Designing a minibinder against a nucleotidyl transferase domain

Our target is a polymerase nucleotidyl transferase domain-containing protein from the Bacteroidota/Chlorobiota group.

Its sequence is: MDLLNKHSKELKTFCKANKIRKLSLFGSYLKSTYNENSDIDLLVQFEDDSGYGLLDIARIERELSEIIGKKVDLRTVDELSRYFRGTIVKEAKVKYEAE

We start from this helical minibinder: DEEEEEEIEEEIEELEILVEELRQKSPEAYEFMKFRLQEFKSEIRRGEKGEPGAEPDREERRKEFRDLVRYLIRRIFDRILDFLAEAQ

This is the structural model for those sequences.
């Protein structure tokens, strides 16, 4: 898998422009259950001063989907299952992190 | 248009009902989704302009805003359903 690597320059520019502190890959794309119809699960952490509401996050999700060319399911830590939250955060692969 | 705005209001009411189902099953998810729904409704009010056609491109911007709102509604539905499935 290297869909995010194929677009790494565009993703870096996008993340910086949209106050993203960290963007990580998780879910089925990291596991053997991935197929061409699967969503790309991304875990996002925004900078503390972003002030983003839900519409901002939805816009960012749609724009990330356009960049990657596949449907993105963008989640913050708070939106993760509490049963799996710790495991997801631990196993997620960081694809972008601000300085 | 007024028809899409009524549909959005009905969808928001459906979200409120679904959020209330979370309360007994996952109080943490309920509080999270309740606050986010209140924030969402506030963002809608700030973003609305009640007079179509005042300027040539205003209606296009309103349509784009409504499209994003409906996208977010579907996203919120999906999150609530995920929380409900996890609470079983």
């Amino acid at each position: 898998m290297d869909l995010l690597n194929k677009h790494s320059k565009e993703l870096k520019t996008f993340c910086k422009a949209n106050k993203i502190r960290k963007l990580s890959l998780f879910g089925s794309y990291l596991k053997s259950t991935y197929n061409e119809n699967s969503d790309i699960d991304l875990l996002v952490q925004f900078e503390d001063d972003s002030g983003y509401g839900l519409l901002d996050i939805a816009r960012i999700e749609r724009e990330l989907s356009e960049i990657i060319g596949k449907k993105v399911d963008l989640r913050t830590v708070d939106e993760l299952s509490r049963y799996f939250r710790g495991t997801i955060v631990k196993e997620a692969k960081v694809k972008y992190e601000a300085e | 248009d007024e028809e899409e705005e009524e549909e959005i209001e009905e969808e928001i009411e459906e979200l409120e009902i679904l959020v209330e189902e979370l309360r007994q099953k996952s109080p943490e998810a309920y509080e999270f989704m309740k606050f986010r729904l209140q924030e969402f409704k506030s963002e809608i009010r700030r973003g609305e302009k009640g007079e179509p056609g005042a300027e040539p491109d205003r209606e296009e911007r309103r349509k784009e805003f409504r499209d994003l709102v409906r996208y977010l509604i579907r996203r919120i539905f999906d999150r609530i359903l995920d929380f409900l499935a996890e609470a079983q």

The target's site includes a helix carrying L54, L55, A58 and E61, with G53 just before it. Alongside lie L74 and R75 on a strand, then a stretch from D78 to F84. The binder faces this surface with its second and third helices.

Every structure and outcome here reflects a computer prediction of the interface, and none comes from an experiment. All mutations are in the binder, and each mutant is compared with the parent sequence, meaning the best design so far.

We begin with R36F, E39Q and D82E, which together make a better predicted binder. Binder F36 rests against target L54 as the arginine did, Q39 now joins it, and E82 keeps the salt bridge to target R75. Removing charges beside a leucine plausibly helps, though we cannot divide the credit. This becomes the parent sequence.

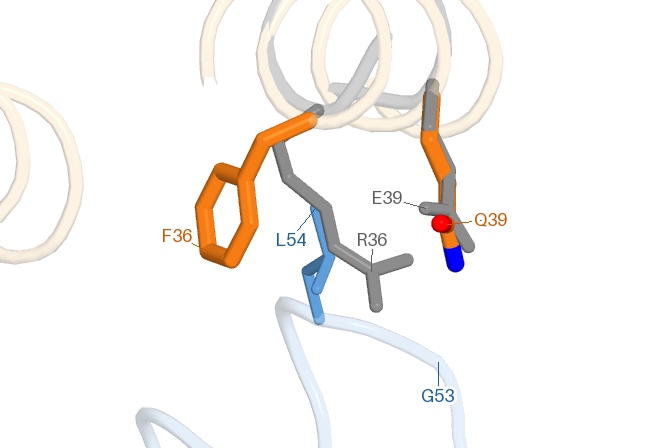
R36F and E39Q by target G53 and L54, with the old binder laid onto the new pose, old side chains gray, new ones orange and target residues blue. These views use one predicted model apiece and draw its polar contacts as dashes; only those that persist from model to model count as bonds in the text.

Next come F32A, E43Q and F65I, and the result is a far poorer predicted binder. No reliable pose emerges. In the parent sequence, F32 touches target E79, F65 touches target L55, and E43 hydrogen bonds to the backbone of target L54 and L55. Disturbing any of these could be responsible.

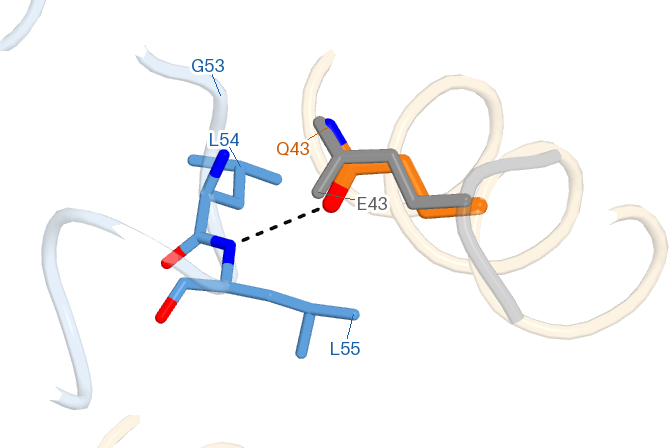
E43Q with target G53, L54 and L55.

A29D with F36I gives a better predicted binder. Where the alanine had no lasting contact, D29 forms a salt bridge with target R82, while I36 takes over the packing against target L54. The added charge pair is a likely contributor, and we keep both mutations.

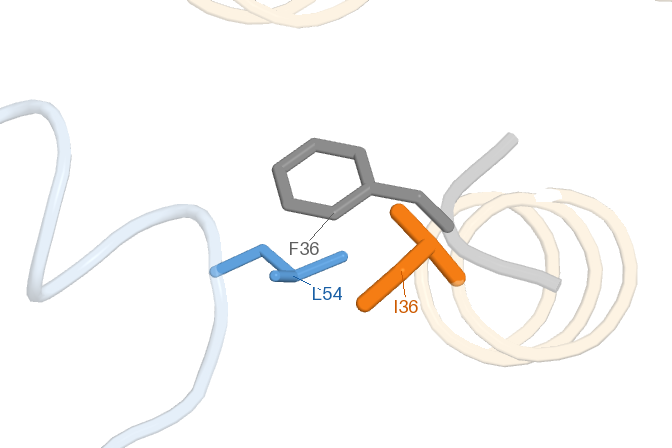
F36I beside target L54.

L72A, on its own, is a better predicted binder. The leucine lay against target L54, L55 and A58, which the alanine only grazes. However, binder F40 now packs against both leucines, and E43 adds a hydrogen bond to the backbone of target G53. Perhaps the smaller residue lets its neighbours settle in. L72A joins the parent sequence.

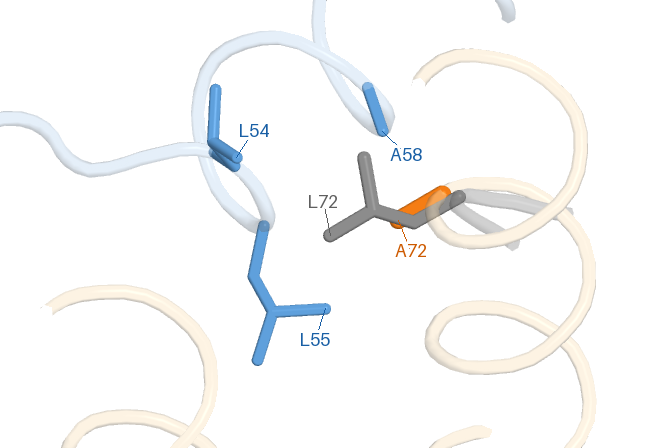
L72A facing target L54, L55 and A58.

With R75H, we get a far poorer predicted binder. The binder's arginine formed salt bridges with target E61 and E79 and a hydrogen bond to the backbone of target L74. Histidine reaches only E79. Being shorter and mostly neutral, it presumably cannot span these acidic groups, so arginine stays.

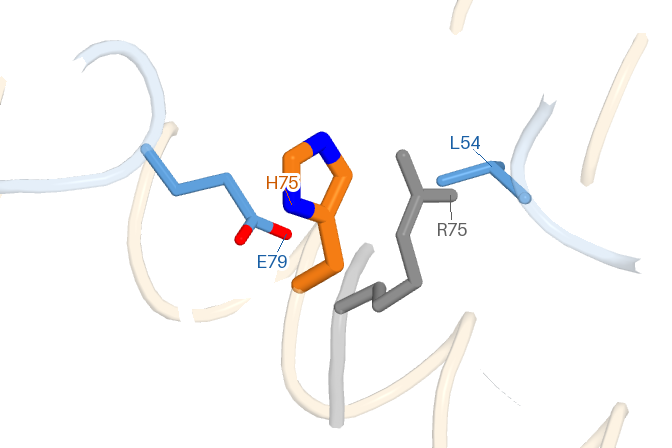
R75H with target L54 and E79, the old binder laid onto the new pose.

The pair F65W and L68W yields a far poorer predicted binder. Both original residues packed against target L55. Now W65 hardly reaches it, and W68 lies against target A58, R59 and R62 instead. Larger rings, it seems, need not cover a hydrophobic patch any better.

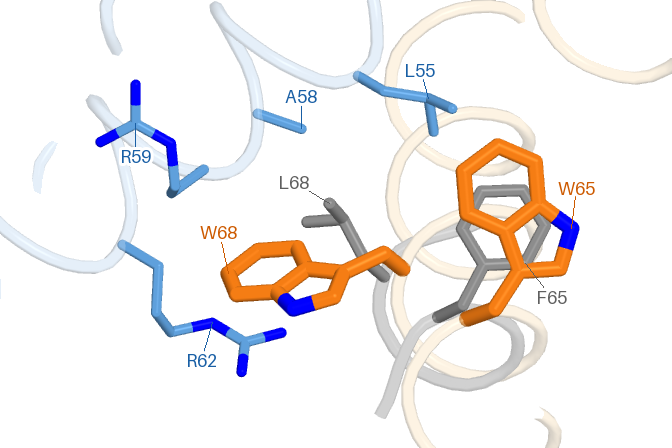
L68W and F65W with target L55, A58, R59 and R62.

V69A is neither a better nor a poorer predicted binder, coming out about level. The valine's contact with target L55 fades to a light touch, which suggests that it is dispensable. The parent sequence keeps its valine.

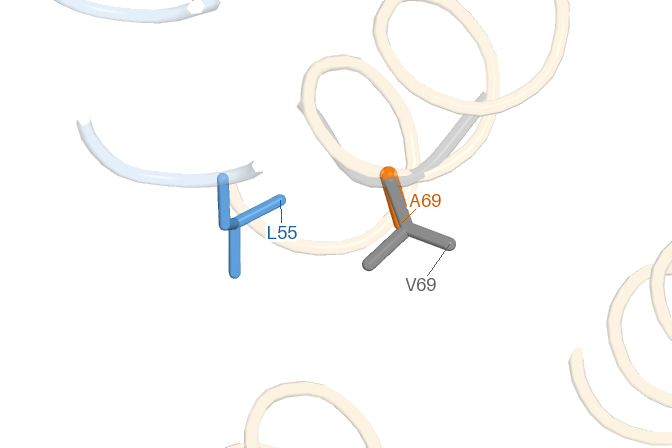
V69A beside target L55.

Combining E43F and R79L produces a far poorer predicted binder, and the complex cannot be placed with confidence. Phenylalanine cannot make the hydrogen bonds of binder E43, and leucine cannot make the salt bridges of R79 to target D73 and E79. This mutant alone cannot tell us which matters.

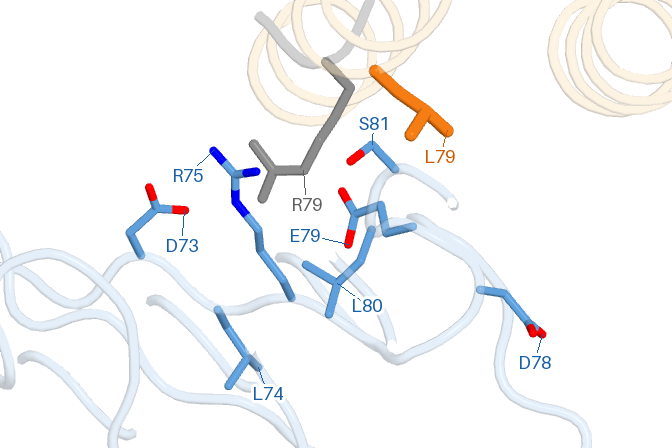
R79L with target D73, L74, R75 and residues D78 to S81.

F40T is a poorer predicted binder. The phenylalanine covered target L54 and L55, whereas threonine just brushes L54, and binder L68 also loses hold of L55. A small, partly polar side chain is probably ill suited to this greasy patch.

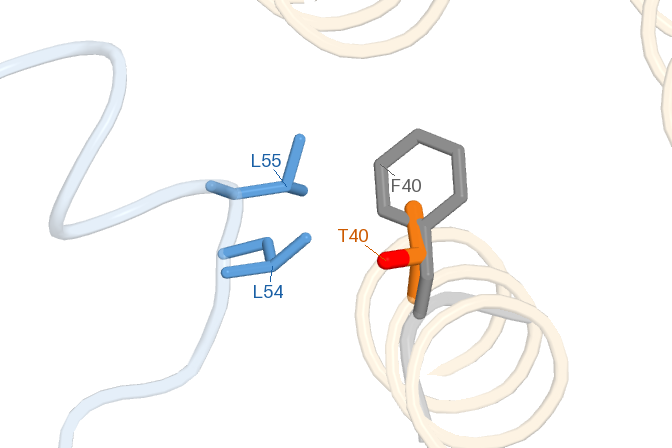
F40T facing target L54 and L55.

Now take S26E, F40D and Y71R, which make a far poorer predicted binder. Two promising salt bridges appear, from E26 to target R82 and from R71 to target E61. But D40 leaves the target's leucines, and binder E43 loses its hydrogen bonds to target G53 and L54. A charge aimed at the hydrophobic patch may outweigh those gains.

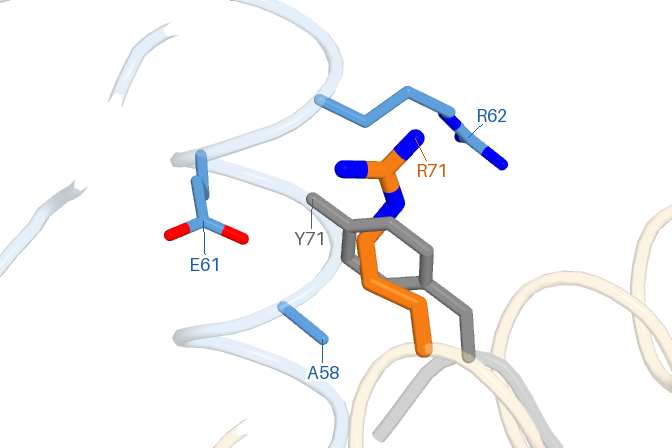
Y71R with target A58, E61 and R62.

D29Q together with E43V gives a poorer predicted binder. Glutamine gives up the salt bridge to target R82. Valine still touches target L55 but has no polar group to offer the backbone. Either loss could explain the decline.

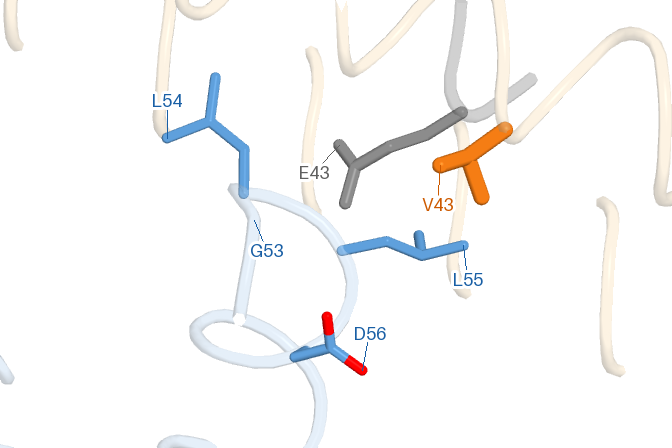
E43V with target G53, L54, L55 and D56.

The single mutation F40W makes a far poorer predicted binder. We have no trustworthy pose to inspect, but the phenylalanine sat against target L54 and L55, and tryptophan may simply be too bulky for that space.

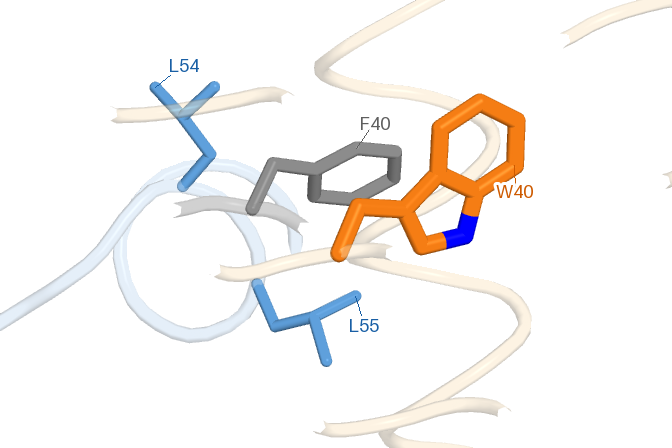
F40W near target L54 and L55, the mutant laid onto the earlier design's pose.

Putting F40D, A72V and R79F together, we get a far poorer predicted binder, again without a dependable pose. The mutations put a charge by the target's leucines, add bulk at binder position 72, and remove the salt bridges to target D73 and E79. F40D has now appeared in two poorer mutants, though never alone.

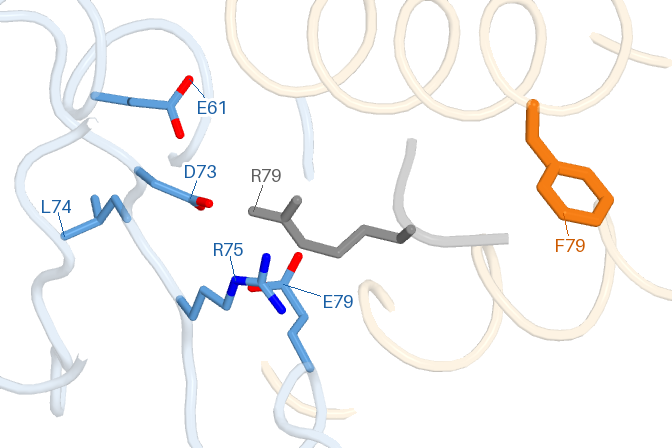
R79F with target E61, D73, L74, R75 and E79, the mutant laid onto the earlier design's pose.

D29A, S42R and E86M add up to a poorer predicted binder. Binder position 42 has no consistent contact before or after. Alanine drops the salt bridge to target R82, and methionine loses the glutamate's hydrogen bond to target S81 and its packing on Y83. Those losses are the likelier causes.

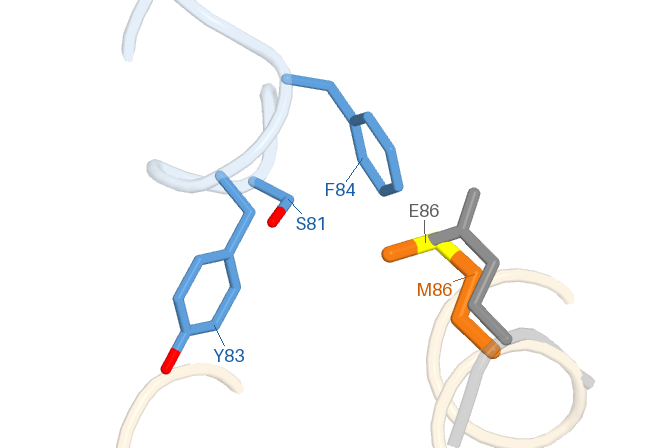
E86M with target S81, Y83 and F84.

From I36M, F40Y and E43G comes a far poorer predicted binder, whose position on the target is uncertain. All three original residues contacted target L54. Glycine removes the hydrogen-bonding side chain and may loosen the binder's helix, while tyrosine brings a hydroxyl toward the leucines, but we cannot separate these effects.

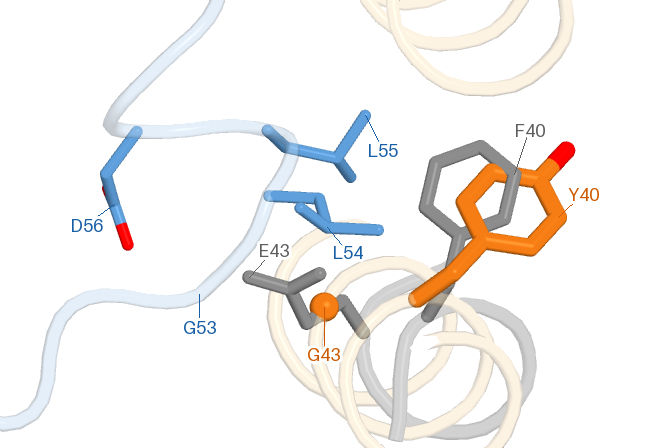
E43G and F40Y with target G53, L54, L55 and D56.

A72W plus F83Y is a far poorer predicted binder. Binder position 83 makes only glancing contacts either way. W72 does pack against target L54, L55 and A58, but binder F40 loses target L54, and D29 loses its salt bridge. This looks like the L72A result in reverse, with bulk displacing useful neighbours.

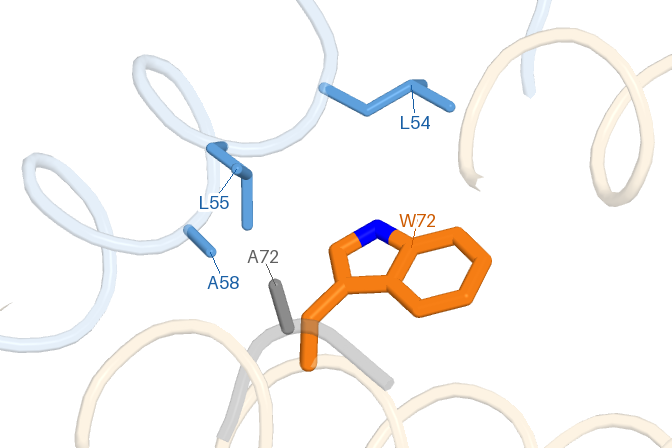
A72W facing target L54, L55 and A58.

E28Q and E43Y give us a poorer predicted binder. Q28 still touches target R82, without the salt bridge. Y43 rests on target G53, without the backbone hydrogen bonds. At both positions, mere contact appears not to replace what the carboxylate did.

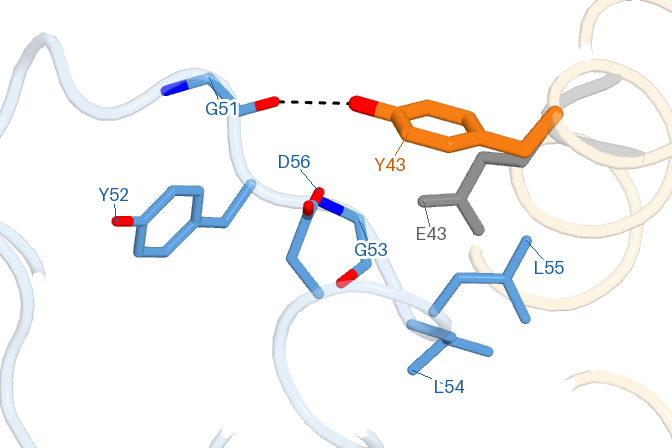
E43Y with target residues G51 to D56.

For E43S with E82W, the outcome is a far poorer predicted binder. Serine makes only slight contact with target L55 and seems too short to bond to the backbone. Tryptophan spreads over target R75, L80 and S81, at the price of the glutamate's salt bridge to that arginine.

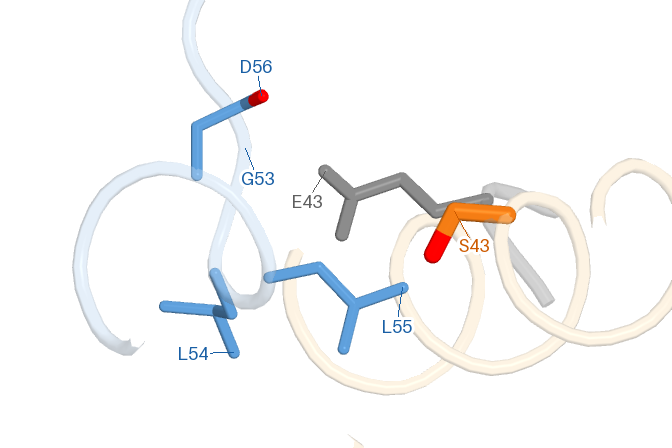
E43S with target G53, L54, L55 and D56.

F40L with R79I makes a better predicted binder. L40 only skims target L54 and L55, and I79 trades the arginine's salt bridges for packing against target R75 and E79. Binder R75 gains a contact with target I57, and binder F83 one with target L80. The old R79 sat close to the target's positive R75, so relieving that repulsion may help, though the contacts do not fully explain the gain. We keep both mutations, and we see that the earlier setbacks with R79L and R79F may owe much to their accompanying mutations.

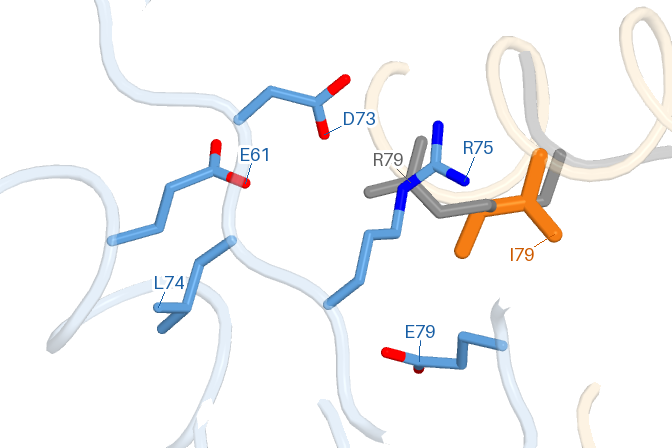
R79I with target E61, D73, L74, R75 and E79.

This is our best design overall. It carries A29D, R36I, E39Q, F40L, L72A, R79I and D82E, and it is a far better predicted binder than the starting design, with a confidently modelled interface.

Its sequence is: DEEEEEEIEEEIEELEILVEELRQKSPEDYEFMKFILQQLKSEIRRGEKGEPGAEPDREERRKEFRDLVRYAIRRIFDIILEFLAEAQ

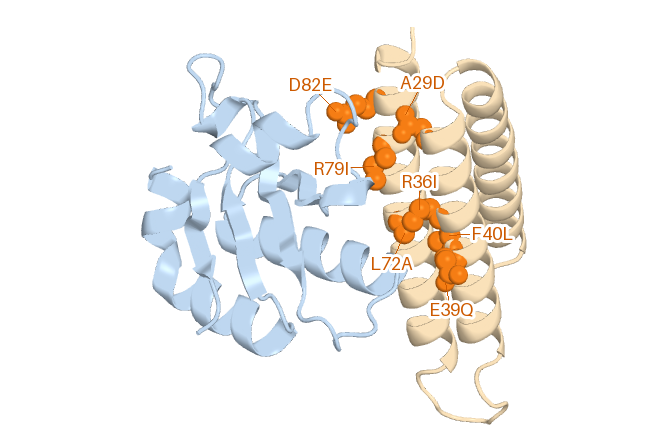
The whole final complex, with the target pale blue, the binder pale orange and side chains that differ from the start as orange spheres.

So what does this target want? Around its L54 and L55, the predictions favor moderately sized hydrophobic side chains, namely binder I36, F65 and L68, with leucine or phenylalanine at 40 and a small alanine at 72. They also favor glutamate at binder position 43, where it bonds to the backbone at the start of the target's helix. Every mutant replacing it fares worse, although each carries other mutations too.

Beyond that patch, the predictions favor matched charges. Binder R75 bridges target E61 and E79, with Y71 also bonding to E61. Binder E28 and D29 pair with target R82, binder E82 pairs with target R75, and E86 hydrogen bonds to target S81. At binder position 79, isoleucine serves well, at least alongside L40.

The things to avoid are tryptophans crowding the leucine patch, small polar or charged residues at binder position 40, and histidine in place of the binder's R75.